Interviewer: The target is the ribonuclease VapC from unclassified Betaproteobacteria.

Target sequence: MLVILDTNVLLSGLRAGGSPPAEIVDAWRKGRFRLVTSTEQIEEFRRAARYPQLASCFPRGAIGRVINGLRSAEVVLERLRRAGDAPDPGDDYLLAMALAAGADFLVTGDKPLLRVKQVGHARIITPRRFAAMLVR

Starting nanobody: EVQLVESGGGLVQTGDSLRLSCAASGSTFGIEVMAWFRQAPGKQRELVARVTSGGRTFYADFAKVRFTISRDTAKQTVYLQMSSLRPEDTAVYYCAVVSGLRLYWGQGTQVTVSS

Structure prediction before any mutation:
């Protein structure tokens, strides 16, 4: 099962507690699904780490831990072709990742992306719904 | 596209209290962090406090005792209760939110603490 996690899911999932994002990241660490990322997603986090005011909005080291996790992901896509279907141009790389990898799920809380419902084979679903699927 | 509107700034005396508020509107789903920053004349903008969607808070050292951040998730509003104000707290206070690894800023509200 190939899964894409959006930016907020990755960041929220590194917090302690029983939140849906934390359950999803724990399931990934336990091998319950394969994570798909891209050089574009990794660079987004690297840019955030270099912006002091933005970095200060997260626990010390949190962005670095996400970058390290993404670099160890099972699938790291390079040179994505833009899909052009995203409601927000900033989200277009997530749709491109889903198409390029043949992802099964794109997990996001972003309502505009959720309204797309599907891209290629990938279902676009909430963290709560995806976490509920992983309980079994 | 998040719009932020701060209010509650003003001129006060040493020892006074102020409550700042900031309402977020527009594309507000997916806001993970709401924060207050401040910028004194000639200084860099610095974090005062932040709060996550789950309610977890963090404060800069100068703010830990005297300031309280809180969030009303239903209203997408963040507050900063400031007490025992000092002249060195004089600054423009900026509301900020984080969504999708982007930092959105308000226009700022002036707080001036006179001796």
């Amino acid at each position: 099962m190939l899964v894409i996690l959006d930016t907020n899911v990755l960041l929220s999932g590194l917090r302690a507690g029983g939140s849906p994002p934390a359950e999803i990241v724990d399931a990934w660490r336990k091998g319950r699904f394969r994570l798909v990322t891209s050089t574009e997603q990794i660079e987004e986090f690297r840019r955030a780490a270099r912006y002091p005011q933005l970095a200060s909005c997260f626990p010390r080291g949190a962005i670095g831990r996400v970058i390290n996790g993404l670099r160890s992901a099972e699938v790291v896509l390079e040179r994505l072709r833009r899909a052009g279907d995203a409601p927000d141009p900033g989200d277009d790389y997530l749709l491109a990742m889903a198409l390029a990898a043949g992802a099964d799920f794109l997990v996001t809380g972003d309502k505009p992306l959720l309204r797309v419902k599907q891209v290629g084979h990938a279902r676009i679903i909430t963290p709560r719904r995806f976490a509920a699927m992983l309980v079994r | 596209e998040v719009q932020l509107v701060e209010s509650g700034g003003g001129l006060v005396q040493t020892g006074d209290s102020l409550r700042l508020s900031c309402a977020a509107s527009g594309s507000t789903f997916g806001i993970e962090v709401m924060a207050w920053f401040r910028q004194a004349p000639g200084k860099q903008r610095e974090l005062v406090a932040r709060v996550t969607s789950g309610g977890r808070t963090f404060y800069a050292d100068f703010a830990k005792v005297r300031f309280t951040i809180s969030r009303d998730t239903a209203k997408q509003t963040v507050y900063l209760q400031m007490s025992s104000l000092r002249p060195e707290d004089t600054a423009v206070y900026y509301c900020a939110v984080v969504s999708g690894l982007r930092l959105y800023w308000g226009q700022g509200t002036q707080v001036t603490v006179s001796s």

Designer: Every structure and binding outcome here is a computational prediction, not a measurement.

Interviewer: Numbering each chain sequentially, what do F to L at position 29 and V to A at position 33 of the nanobody do to binding?

Designer: Predicted binding falls sharply. In CDR1, F29 rests against the target's K111 and P112, while V33 only grazes target C57. With both side chains smaller, no reliable bound structure emerges, so we keep the starting design.

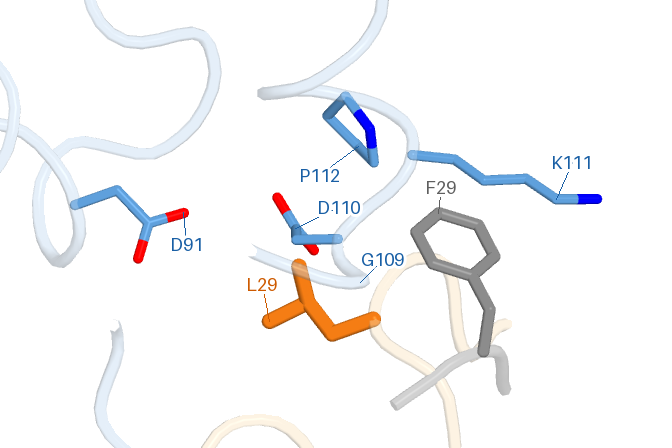
F to L at position 29, overlaid on the earlier pose near target D110, K111 and P112, with the old side chain gray, the new one orange and target residues blue. Dashes in these pictures mark polar contacts in a single prediction; only those that persist from model to model count as bonds in the text.

Interviewer: Should I worry about F to L at position 29 alone?

Designer: Yes, binding is predicted to be far worse. This mutation is enough to make the placement uncertain. Leucine is still hydrophobic, but in this setting it may not replace the ring's broad contact with target K111 and P112.

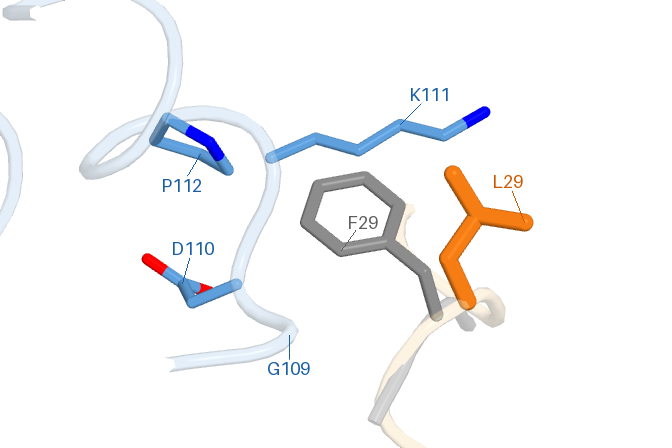
F to L at position 29, overlaid on the earlier pose beside target K111 and P112.

Interviewer: Would L to G at position 101 with L to I at position 103 leave binding unaffected?

Designer: No, it is expected to drop steeply, with no dependable pose. Both sit in CDR3. L101 nestles among target T7, L11, E44, F45, A48 and F58, and L103 lies against target Y51, Q53 and L54. Glycine would vacate a largely hydrophobic pocket and isoleucine would reshape the neighboring contact, though their effects can't be separated.

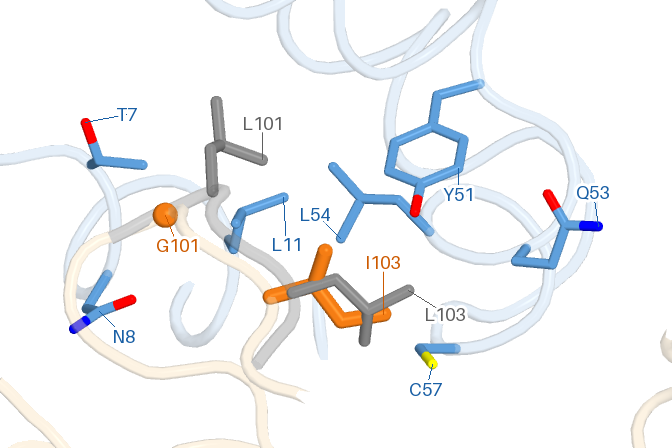
L to G at position 101 and L to I at position 103, overlaid on the earlier pose near target T7, L11, Y51 and L54.

Interviewer: What is the impact of A to F at position 35, G to H at position 100 and L to M at position 103?

Designer: Predicted binding is much weaker. Originally, A35 just brushes target C57, the backbone of G100 hydrogen-bonds to target N8, and L103 covers target Y51, Q53 and L54. The variant has no trustworthy pose. Two rings replacing tiny residues could crowd the interface, but the methionine may also contribute.

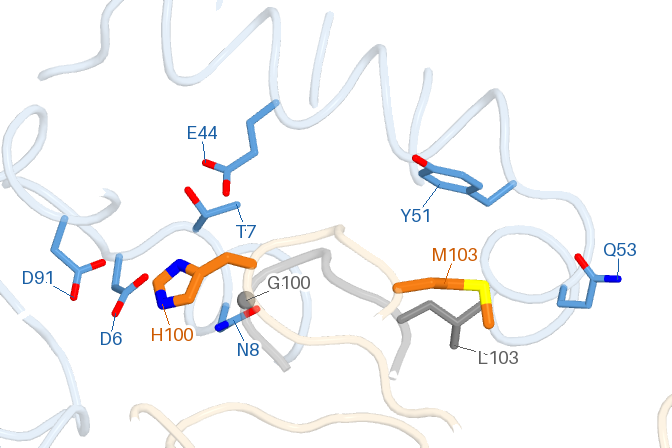
G to H at position 100 and L to M at position 103, with target N8, E44, Y51 and Q53.

Interviewer: Could F to N at position 29 with L to K at position 101 harm binding?

Designer: Yes, severely, according to the prediction, which finds no convincing complex. Asparagine removes the ring that lies on target K111 and P112. Lysine brings a charge toward target L11, F45 and F58, where shedding its water would probably be costly.

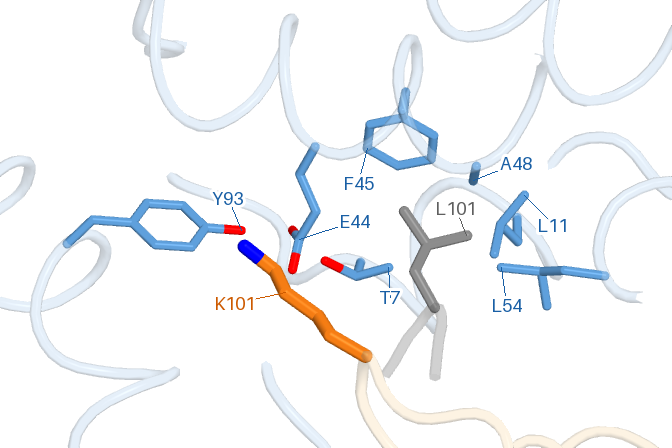
L to K at position 101, overlaid on the earlier pose among target L11, E44, F45 and A48.

Interviewer: Does binding stay the same with F to A at position 29, G to Q at position 30 and L to M at position 101?

Designer: No, modelled binding is far poorer, and the pose is uncertain. The mutations take away the F29 ring, add bulk where G30's backbone hydrogen-bonds to target N8, and put a more flexible chain in the L101 pocket. Since changing position 29 alone can be so damaging, this says little about methionine.

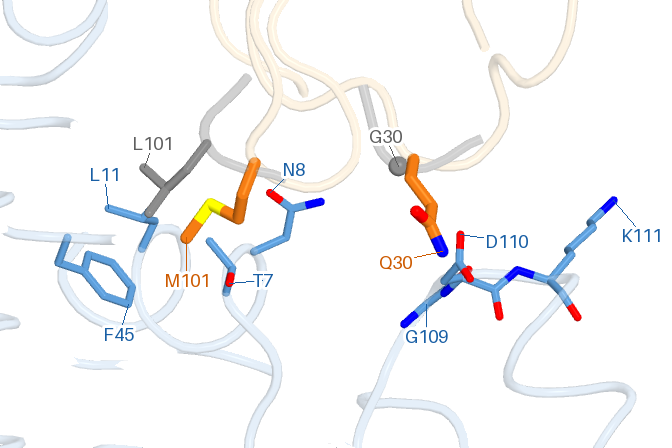
L to M at position 101 and G to Q at position 30, overlaid on the earlier pose near target N8, L11, F45 and D110.

Interviewer: How do L to G at position 101 and R to Q at position 102 affect binding?

Designer: It is predicted to decrease greatly, without a credible bound arrangement. R102 makes only glancing contact with target L54, so emptying the L101 pocket is the likelier cause, although losing the charge could matter too.

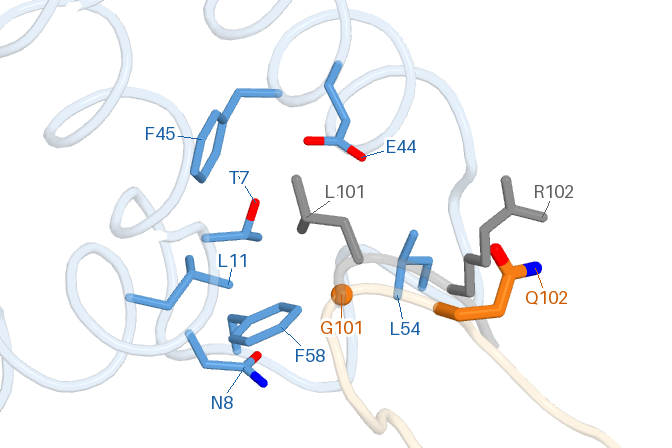
L to G at position 101 and R to Q at position 102, overlaid on the earlier pose near target L11, E44, F45 and L54.

Interviewer: Is there reason to worry about F to E at position 29 with L to M at position 103?

Designer: Yes, expected binding is far worse, with no reliable placement. Glutamate might in principle pair with target K111, but it gives up the ring's packing, while methionine alters the fit against target Y51, Q53 and L54. The starting nanobody remains the best design so far.

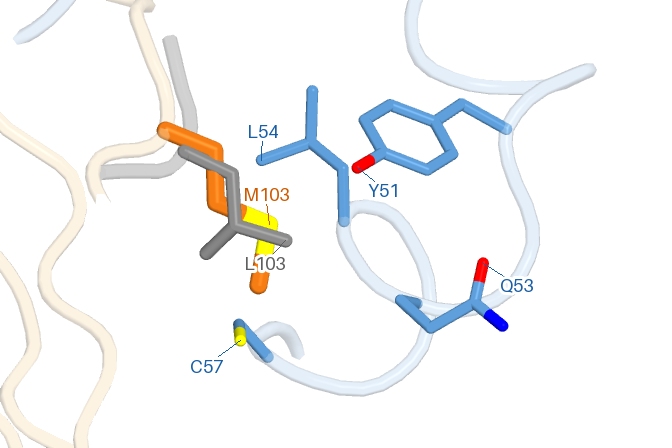
L to M at position 103, overlaid on the earlier pose beside target Y51, Q53 and L54.

Interviewer: Is binding unaffected by F to L at position 29, V to A at position 33 and R to E at position 56?

Designer: No, it is predicted to rise, and we carry all three forward. In CDR2, R56 barely reaches target A16, whereas E56 forms a salt bridge with target R15 and packs against target P59. A33 settles onto target C57, and L29 only skims target N8 and D110. The binder's E32 gains packing on target L11 and F58, and its R50 on target P59, though its W105 loses a hydrogen bond to target Y51.

The other two mutations fare badly as a pair, so glutamate makes the difference in this background. Replacing a positive charge with a negative one near target R15 plausibly anchors the binder well enough to do without F29.

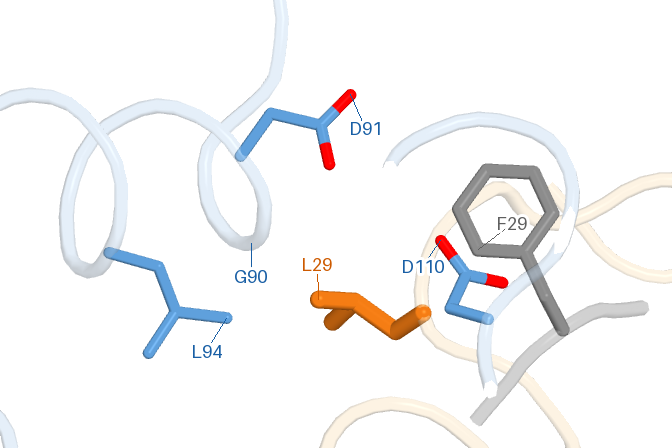
F to L at position 29, with the old binder overlaid on the new pose near target G90, D91, L94 and D110.

Interviewer: What does A to P at position 33 do to binding?

Designer: Predicted binding decreases relative to the best design so far. Proline keeps the contact with target C57 and adds target F58, and the backbone of binder R45 gains a hydrogen bond to target Q53. But binder E32 loses its packing on target L11 and F58, and binder S53 its hydrogen bond to target N8. The rigid ring may disturb its neighbors, so alanine stays.

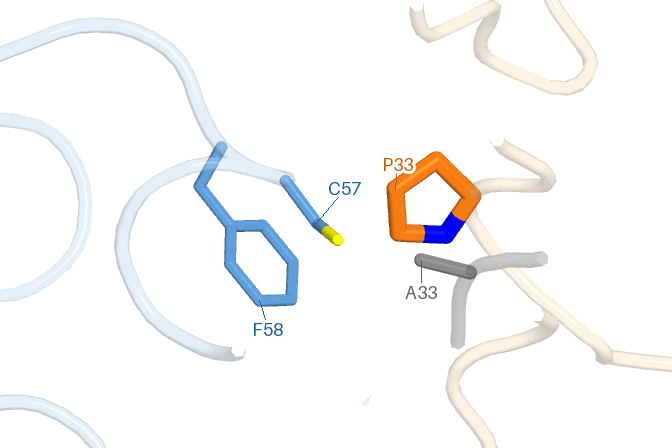
A to P at position 33, beside target C57 and F58.

Interviewer: Should I be concerned about E to D at position 56, V to T at position 98 and G to P at position 100?

Designer: Yes, binding is predicted to suffer badly, and no pose is convincing. Aspartate has less reach for the salt bridge with target R15. Threonine puts a hydroxyl where V98 meets target L54, C57 and F58. Proline constrains CDR3 where G100 passes lightly by target E44 and R47. Any of these could be responsible.

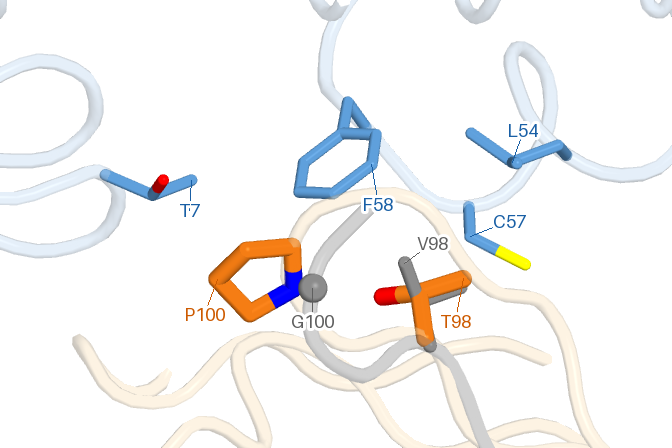
V to T at position 98 and G to P at position 100, overlaid on the earlier pose near target T7, L54, C57 and F58.

Interviewer: Would I to F at position 31, E to M at position 56 and L to I at position 101 leave binding as it is?

Designer: No, computed binding drops a long way, with no dependable complex. Methionine cannot make the salt bridge to target R15, and phenylalanine adds bulk where I31 grazes target N8. L101 packs against target T7, E44, F45 and A48, with a backbone hydrogen bond to target R47, and isoleucine branches differently. The lost charge is a plausible cause, but it isn't isolated.

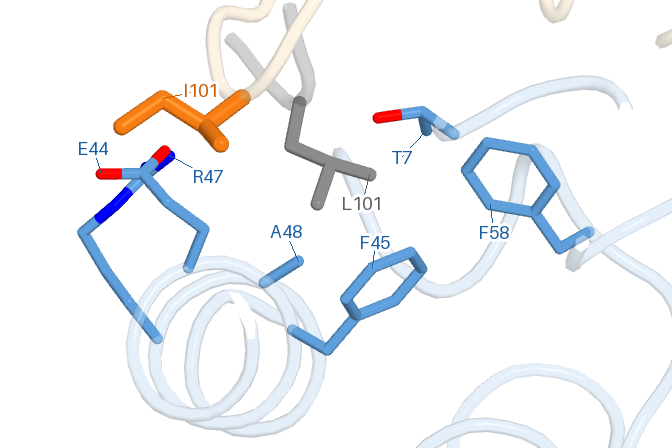
L to I at position 101, overlaid on the earlier pose among target T7, E44, F45, R47 and A48.

Interviewer: What is the effect of L to Y at position 103?

Designer: Predicted binding weakens, so leucine stays. Tyrosine still lies against target Q53 and L54 and hydrogen-bonds to that glutamine's backbone, but it loses target Y51 and the pose shifts. Binder E32 gains a salt bridge to target R15, and binder R50 and G100 gain hydrogen bonds to target S56 and N8, respectively. Meanwhile, E32 leaves target L11, binder F37 leaves target C57, and R50 loses its bond to the C57 backbone. The new polar contacts apparently don't repay the disturbed fit.

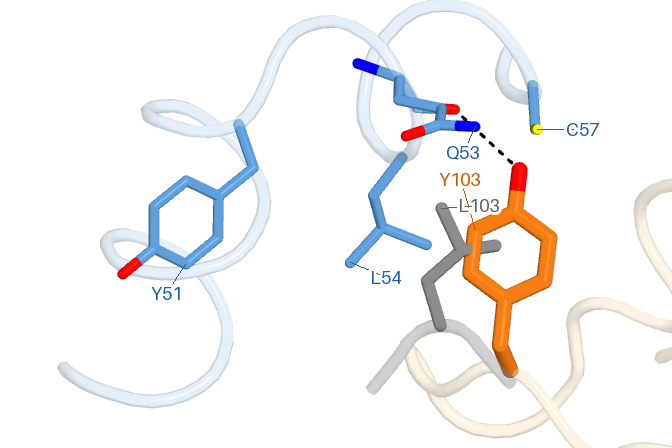
L to Y at position 103, with target Y51, Q53, L54 and C57.

Interviewer: Might S to L at position 27 with G to S at position 30 damage binding?

Designer: No, they are expected to enhance it, and this becomes the best design so far. Position 27 has no consistent target contact before or after. Like the glycine, S30 brushes target N8, and it also grazes target D110. The backbone of binder I31 gains a hydrogen bond to target N8, perhaps through a subtle adjustment of CDR1.

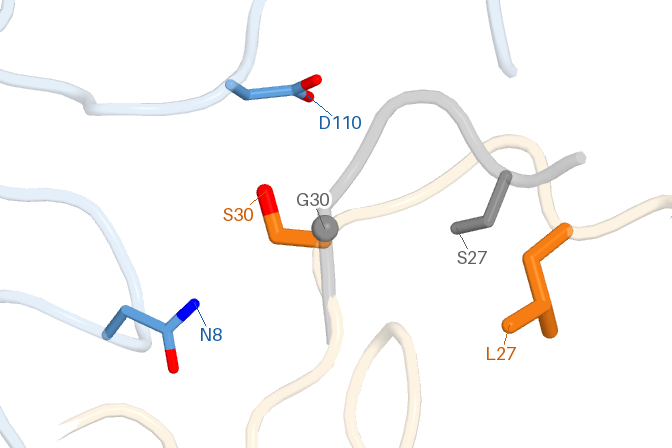
G to S at position 30 and S to L at position 27, with target N8 and D110.

Interviewer: Is it true that S to G at position 30 leaves binding unaffected?

Designer: Yes, predicted binding is essentially unchanged, and we retain serine. Glycine loses the faint contact with target N8 but still skims target D110. This points to L27 as the source of the preceding gain, though its contacts don't explain why.

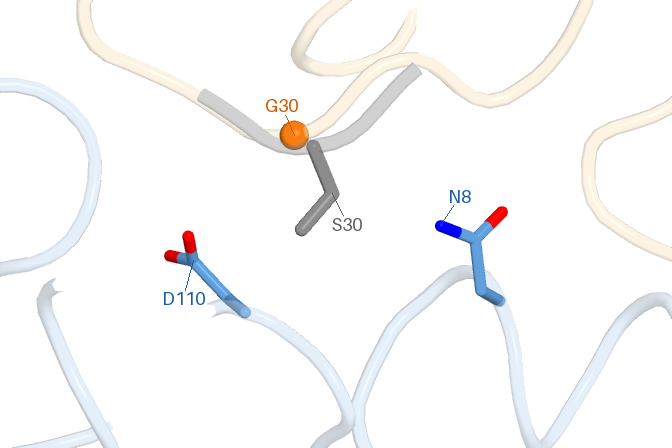
S to G at position 30, near target N8 and D110.

Interviewer: How does G to D at position 54 affect binding?

Designer: Predicted binding increases, and we keep the mutation. In CDR2, G54 offers target R15 a backbone hydrogen bond. D54 instead forms a salt bridge with it and packs against target S12. That arginine seems to welcome another acidic neighbor.

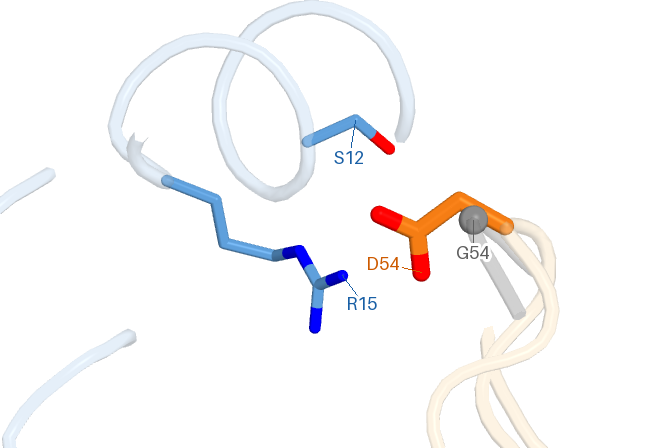
G to D at position 54, beside target S12 and R15.

Interviewer: Should R to N at position 50 worry me?

Designer: Yes, binding is predicted to worsen drastically, leaving no reliable pose. The binder's R50 stretches along target C57, F58 and P59 and hydrogen-bonds to the C57 backbone. Asparagine can form hydrogen bonds too, but is probably too short to do both jobs.

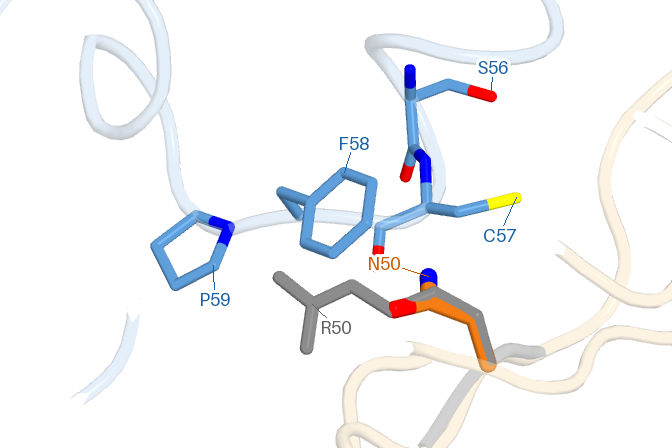
R to N at position 50, overlaid on the earlier pose beside target S56, C57, F58 and P59.

Interviewer: Which design is best overall?

Designer: The one carrying S to L at position 27, F to L at position 29, G to S at position 30, V to A at position 33, G to D at position 54 and R to E at position 56. Its interface is confidently modelled, and its predicted binding is far better than at the start.

Final nanobody: EVQLVESGGGLVQTGDSLRLSCAASGLTLSIEAMAWFRQAPGKQRELVARVTSDGETFYADFAKVRFTISRDTAKQTVYLQMSSLRPEDTAVYYCAVVSGLRLYWGQGTQVTVSS

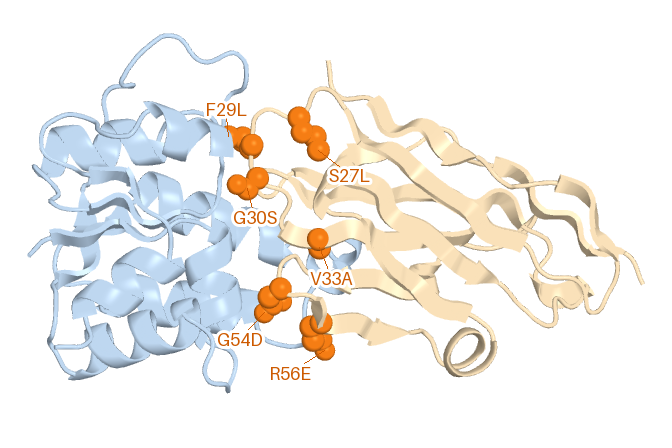
The whole final complex, with the target pale blue, the binder pale orange and side chains that differ from the start as orange spheres.

Interviewer: What does this target want from a binder?

Designer: The predictions favor acidic CDR2 residues near target R15. In the final model, D54 makes the salt bridge and E56 lies against that arginine. They also favor the long arginine at binder position 50, running along target C57, F58 and P59.

Nonpolar contacts carry much of the rest. Binder A33 and V98 meet target C57 and F58, L101 sits among target T7, E44, F45 and A48, and L103 covers target Y51, Q53 and L54, with framework F37, L47 and W105 alongside. Keeping L101 looks prudent, though it is never changed alone. Binder S53 and the I31 backbone hydrogen-bond to target N8, and binder R102 pairs with target E44, albeit near the like-charged target R47.

Position 30 accepts glycine or serine, and leucine appears helpful at 27. The predictions argue against asparagine at 50, proline at 33, tyrosine at 103, and giving up F29 without the support of E56.